Our target is a polymerase nucleotidyl transferase domain-containing protein from unclassified Elusimicrobiota, possibly just one domain of it.

Here is the target sequence: MAKTQNKIKEIIKEYIVLLSQDIEIRKIILFGSFAKGKHYKDSDIDLAIISPDFRDKDHIENMKFLIYKTINLEGPPIEPLPYTPEEYKKCDSRSFLAEIKRTGKVIFSH

And here is our starting minibinder: NREEFIRKLLKYLEPLFEEYREAQEKLSKYGSDSEMTNYIYKIRKEILRLLREIAKAAKEIKKKQ

Structure prediction before any mutation:
Amino acid sequence: MAKTQNKIKEIIKEYIVLLSQDIEIRKIILFGSFAKGKHYKDSDIDLAIISPDFRDKDHIENMKFLIYKTINLEGPPIEPLPYTPEEYKKCDSRSFLAEIKRTGKVIFSH
Amino acid sequence: NREEFIRKLLKYLEPLFEEYREAQEKLSKYGSDSEMTNYIYKIRKEILRLLREIAKAAKEIKKKQ
Repeated sequence: MAKTQNKIKEIIKEYIVLLSQDIEIRKIILFGSFAKGKHYKDSDIDLAIISPDFRDKDHIENMKFLIYKTINLEGPPIEPLPYTPEEYKKCDSRSFLAEIKRTGKVIFSH
Repeated sequence: NREEFIRKLLKYLEPLFEEYREAQEKLSKYGSDSEMTNYIYKIRKEILRLLREIAKAAKEIKKKQ
């Protein structure tokens, strides 16, 4: 458990460094099985990435960017979801983003 | 081969992209409920999985060059 959590933290730190080269990261939320402590060794690392730079392109292009930055990382796959600060602030209470905010862990904030 | 693999995945992705865009438009216009939200996230996860496989295959082609 502790060794797996440390490895996950290091993978996420490396991902943050890669992303920061190209976008301004406002917030990252870890959600899903890792946030709830119900993961197994091959579980995906689910991250919500909040950035103002996601305003300028459509959702699919932002997804392509985020996933492309994961392919050089070793370890469990990162499953990134892009959100704008506006989407984060004004999400519908029934949306999946609202559930991410309620159940996830903020692991990076600027 | 890797190039044919990529072409097959892109063909599979095309209807998923359309479905995702349409669902996002409905969400933006009408708001959400739990069924629409879950549907969008399922499509999104499948798209992300396929994009990762394409990116890995494309990297392997560049590695040989």

Nothing here is measured in a lab; every structure and every outcome is a computer prediction.

We begin with a mutant carrying Q to R at position 24 and R to Y at position 52. The binder's Q24, in its first helix, only grazes the target's H59. Its R52, in the second helix, lies against the target's I67 and P77, hydrogen bonds to T70 and the backbone of I78, and forms a salt bridge with E79.

The way I read the prediction, this pair is a loss for binding, so the starting design remains the current lead. The mutant has no reliable modelled position on the target. I suspect the missing arginine, since tyrosine cannot replace its charge, but two things change at once.

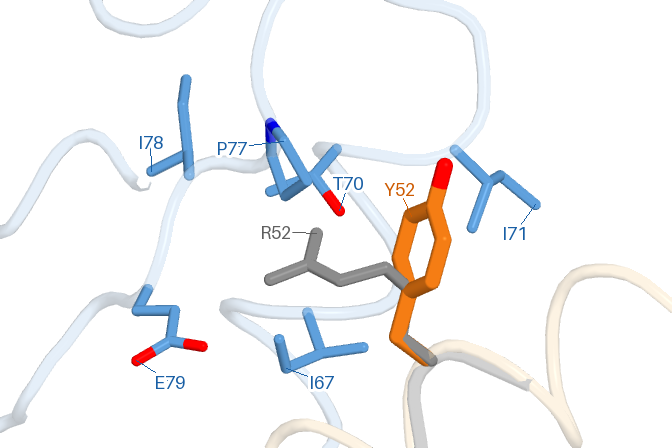
R to Y at binder position 52 beside target I67, T70, I71, P77, I78 and E79, with the old side chain gray, the new one orange and target residues blue. Each close-up shows one of several predicted models, with close polar atoms joined by dashes; the discussion ignores those that don't recur across predictions.

Now take Y to K at position 20, in the first helix, where the tyrosine rests on the target's H59, I60 and M63. Compared with the current lead, this substitution is predicted to reduce affinity. The binder cannot be placed with confidence. Probably a flexible, charged lysine is a poor cover for this largely hydrophobic patch.

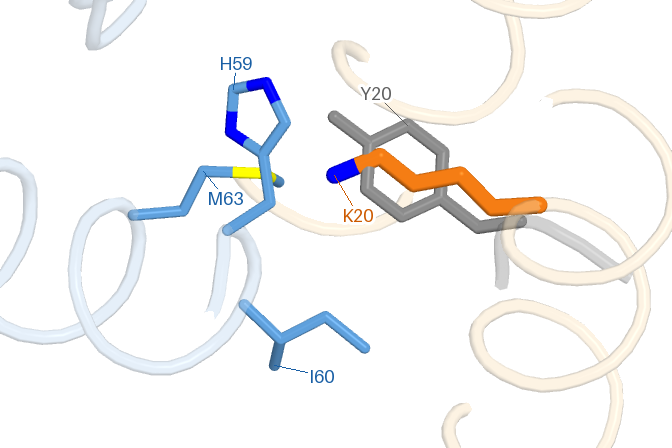
Y to K at position 20, overlaid on the earlier design's pose, with target H59, I60 and M63.

Next comes K to F at position 59, late in the second helix. The lysine touches the target's I71 and hydrogen bonds to N72. Carrying phenylalanine, the binder forms a predicted interaction that roughly matches that of the current lead, which we keep. The ring retains the I71 contact but gives up the hydrogen bond, so that bond seems dispensable, or is offset by hydrophobic packing.

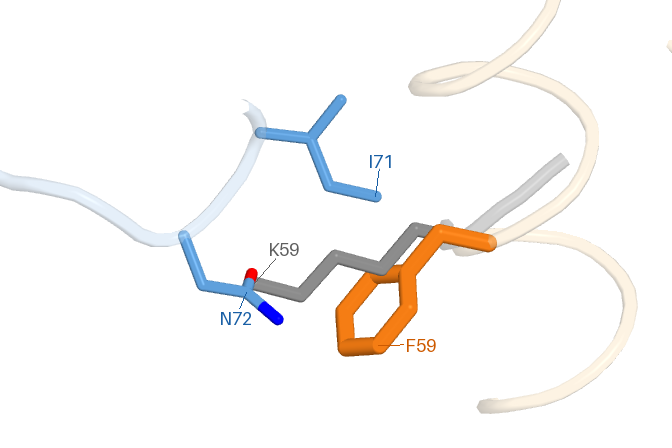
K to F at position 59, with target I71 and N72.

Here is a pair in the second helix: K to H at position 45 and L to F at position 51. The binder's K45 makes salt bridges with the target's D44 and D46, while its L51 leans on the target's K64 and I67. The predicted affinity conferred by the pair trails that of the current lead, and no dependable docking emerges. Histidine is shorter than lysine and mostly neutral, so it may fail those aspartates, though we cannot separate its effect from the phenylalanine's.

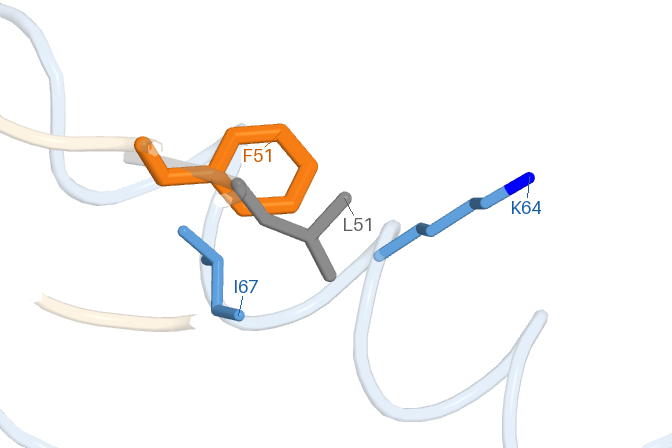
L to F at position 51, with target K64 and I67.

Consider R to E at position 44, where the second-helix arginine lies against the target's L81. As I see it, this charge reversal is a predicted gain for binding, and the mutant becomes the current lead. The glutamate keeps the L81 contact and adds a hydrogen bond to the target's H59. A carboxylate is a natural partner for histidine, which may explain the gain, even as the binder's R21 loses its salt bridge with the target's D58.

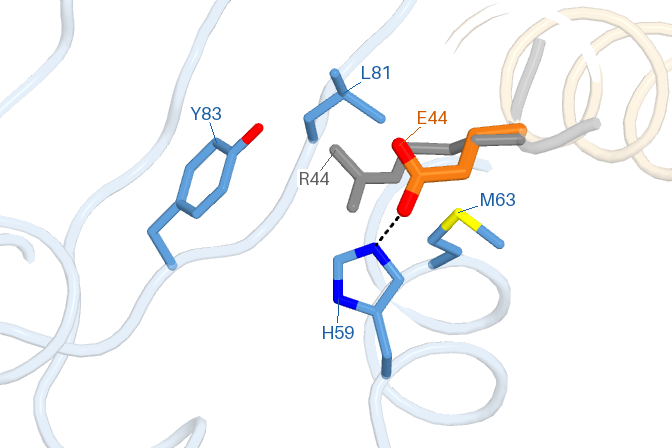
R to E at position 44, with target H59, M63, L81 and Y83.

On that background we try K to H at position 45 with L to W at position 51. The binder's K45 now pairs with the target's E79 as well as D44 and D46, and its L51 still meets K64 and I67. Relative to the current lead, these substitutions are expected to lower affinity.

The tryptophan keeps the leucine's partners, but the histidine holds no lasting contact. The binder's L48 also comes away from the target's E79, and its K56 from I71. The lost salt bridges are the likeliest cause, although the bulky tryptophan could contribute.

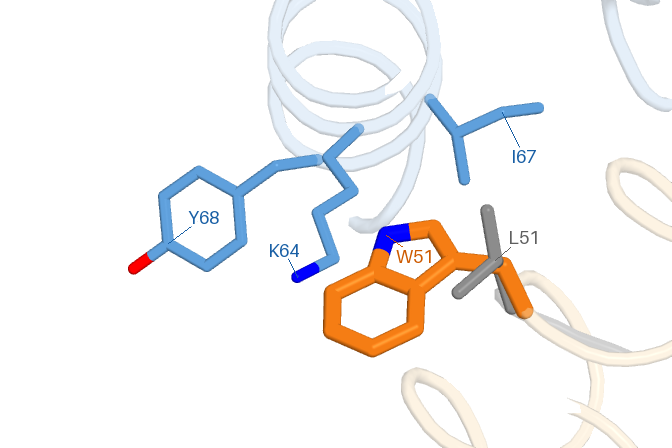
L to W at position 51, with target K64, I67 and Y68.

Let's turn to Y to F at position 41, a second-helix ring sitting against the target's F31, L81 and F96. With this substitution, the modelled interaction is about as strong as that of the current lead, which stays. Phenylalanine keeps all those partners, and elsewhere the binder's Y20 gains a hydrogen bond to the target's H59. This hydrophobic cluster appears to have little use for the hydroxyl.

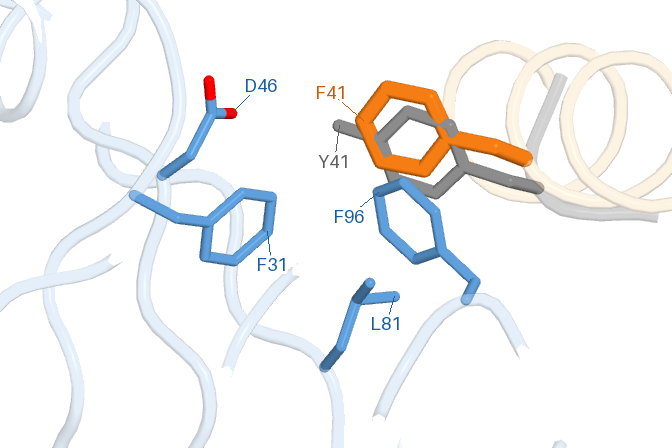
Y to F at position 41, with target F31, D46, L81 and F96.

Back in the first helix, we have F to W at position 17, where the phenylalanine contacts the target's I60. The computed affinity with tryptophan about equals that of the current lead, so we leave it behind. The larger ring reaches the target's H59 as well as I60. There seems to be room for it, but little reward.

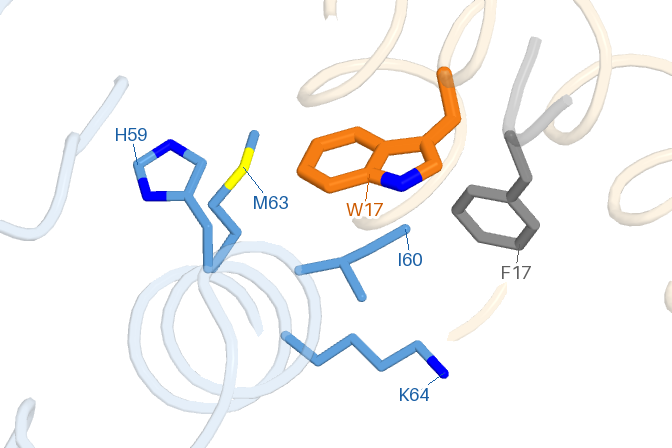
F to W at position 17, with target H59, I60, M63 and K64.

What about N to E at position 38? This second-helix asparagine has no persistent contact with the target. To my eye, the prediction makes this a non-event for binding, and the current lead stands. Glutamate finds no partner either, which probably explains the indifference. Elsewhere, the binder's Y20 picks up a hydrogen bond to the target's H59, and its K45 stops packing against E79.

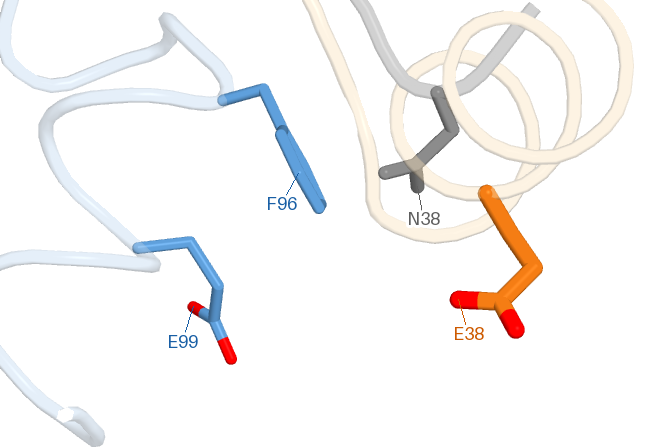
N to E at position 38, with target F96 and E99.

Now for L to Y at position 51, where the leucine lies on K64 and I67 of a target helix. Compared with the current lead, this substitution is predicted to enhance affinity greatly, and we carry it forward. Tyrosine keeps both contacts and extends to the target's Y68.

I infer that it covers more of that helix, with a hydroxyl suited to a partly exposed edge. Remember that phenylalanine and tryptophan here both came with histidine at position 45, so we cannot say how either would do alone.

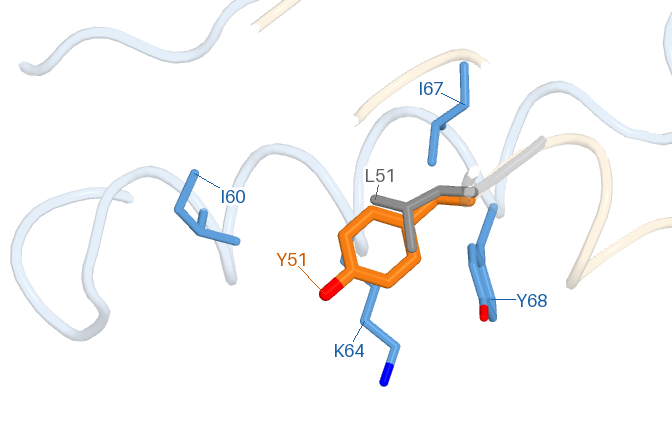
L to Y at position 51, with target I60, K64, I67 and Y68.

The next mutant combines S to K at position 34 with K to Q at position 59, both in the second helix. The serine has no regular partner on the target, while the lysine touches I71 and hydrogen bonds to N72. Carrying both substitutions, the binder forms a predicted interaction stronger than that of the current lead, and takes its place.

The binder's K34 makes no lasting contact, and its Q59 keeps the lysine's partners. What is new is a salt bridge from the binder's R49 to the target's D44. That may help, but the contacts do not tell us which substitution deserves the credit.

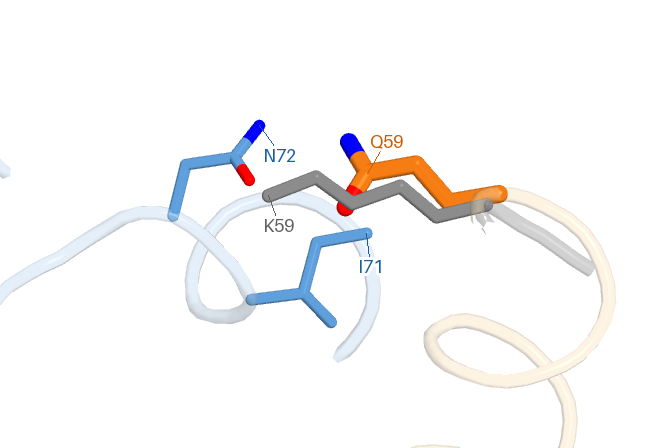
K to Q at position 59, with target I71 and N72.

We move to R to Y at position 21 with S to L at position 32. The first-helix arginine no longer holds on to the target. The serine, in the loop between the binder's helices, touches the target's R94 and shares a backbone hydrogen bond with it. The expected affinity of this pair is level with that of the current lead, which we retain.

The binder's Y21 hydrogen bonds to the target's D58, and its L32 spreads over D92, R94 and S95 without the backbone bond. Perhaps gains and losses cancel, or these peripheral contacts count for little.

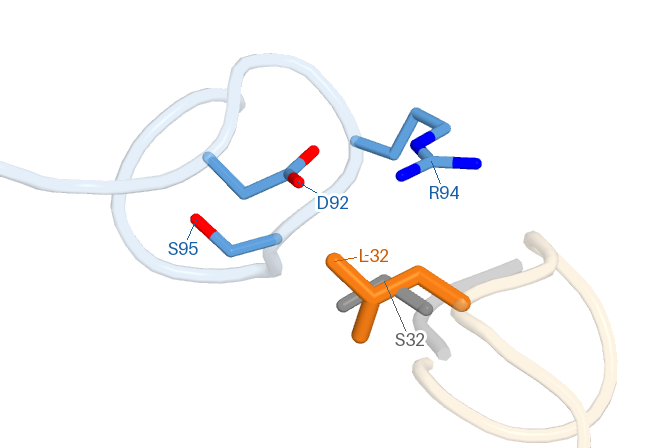
S to L at position 32, with target D92, R94 and S95.

Now look at E to T at position 44 with A to Y at position 55. The glutamate hydrogen bonds to the target's H59 and touches M63 and L81; the alanine, further along the same helix, sits against the target's Y68 and I71. The way I see it, this is a large predicted loss for binding.

Threonine keeps only M63, while tyrosine adds I67. The binder's K45 loses its salt bridge to the target's E79, its L48 leaves E79, and its S32 stops packing against R94. New hydrogen bonds, from binder Y20 to target H59 and binder S32 to target D92, evidently do not compensate. Losing the glutamate may hurt, or a large ring in alanine's place may nudge the helix aside, or both.

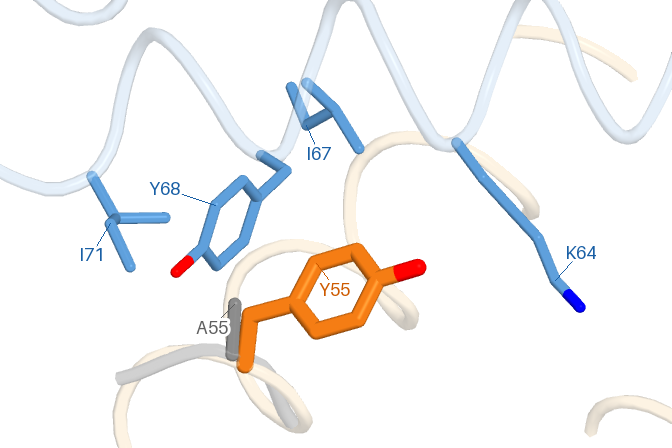
A to Y at position 55, with target K64, I67, Y68 and I71.

Next is R to I at position 52. In the current lead, this arginine lies along the target's I67 and forms a salt bridge with E79. Against that lead, isoleucine is predicted to reduce affinity sharply, and the binder has no trustworthy placement. This time the position is tested alone, and it suggests that hydrophobic bulk cannot replace arginine's reach and charge.

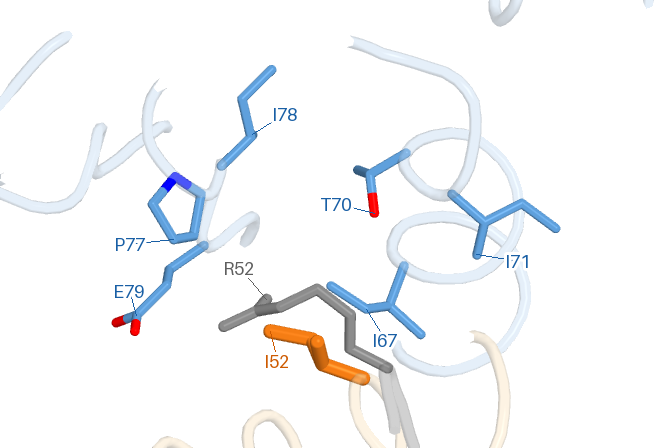
R to I at position 52, with target I67, T70, I71, P77, I78 and E79.

Then we have Y to F at position 20 with E to Q at position 46. The tyrosine covers the target's H59 and I60, while the second-helix glutamate has no stable partner on the target. With these substitutions, the computed interaction is on a par with that of the current lead, which stays.

The binder's F20 keeps both contacts, its Q46 remains unengaged, and its R49 now touches the target's E79. Alongside the lysine result, this suggests that position 20 needs the ring rather than the hydroxyl.

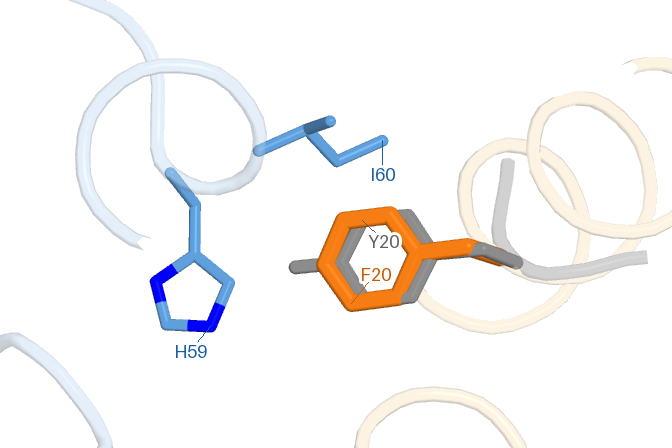
Y to F at position 20, with target H59 and I60.

Take L to Y at position 48 with R to A at position 52. The leucine nestles among the target's M63, I67, E79 and P80, and the arginine, one turn away, engages I67 and E79. The predicted affinity conferred by this pair falls far behind that of the current lead, and no convincing complex forms. Losing the arginine could be enough, judging by isoleucine, so we cannot tell whether tyrosine also crowds the leucine's site.

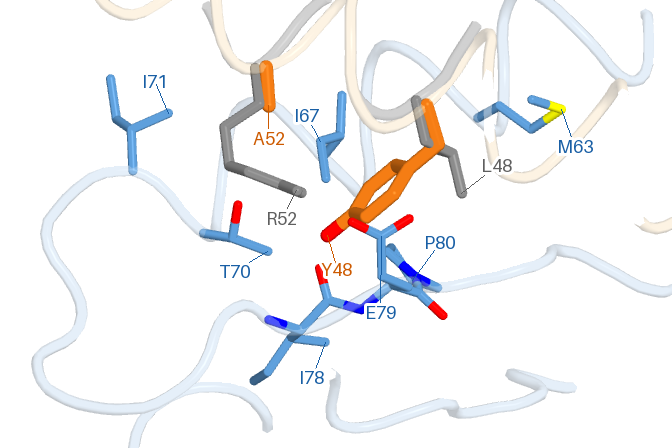
L to Y at position 48 and R to A at position 52, overlaid on the earlier design's pose, with target M63, I67, T70, I71, I78, E79 and P80.

Our best design, then, carries S to K at position 34, R to E at position 44, L to Y at position 51 and K to Q at position 59. It has a confidently modelled interface and is predicted to bind far better than the start.

Here is its sequence: NREEFIRKLLKYLEPLFEEYREAQEKLSKYGSDKEMTNYIYKIEKEILRLYREIAKAAQEIKKKQ

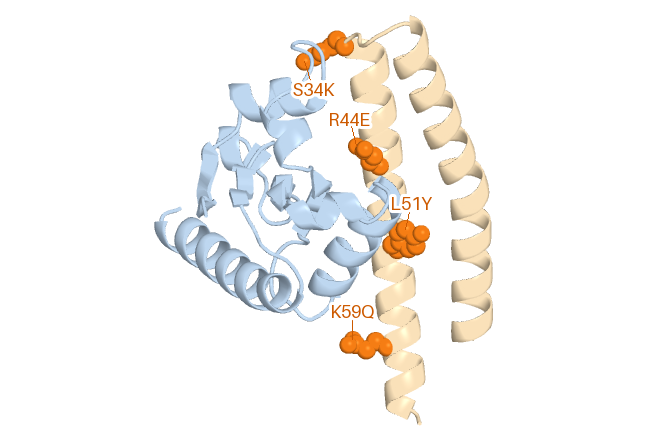
The whole final complex, with the target pale blue, the binder pale orange and side chains that differ from the start as orange spheres.

So what does this target want? The predictions favor an interface carried mainly by the binder's second helix, with positive charge facing the target's acidic D44, D46 and E79. That means arginine at position 52 and probably lysine at 45, supported by R49. They favor glutamate at 44 for the target's H59, and tyrosine at 51 across K64, I67 and Y68.

Around these, the favored design keeps leucine at 48, alanine at 55, and aromatic rings at 17, 20 and 41 for the hydrophobic patches around the target's I60 and F96. Glutamine at 59 and lysine at 34 are favored as a pair, while positions 21, 32, 38 and 46 look tolerant.

The predictions argue against replacing the binder's R52 or putting lysine at 20. They also warrant caution with histidine at 45, threonine at 44 and tyrosine at 48 or 55, though each of those appears only alongside another substitution.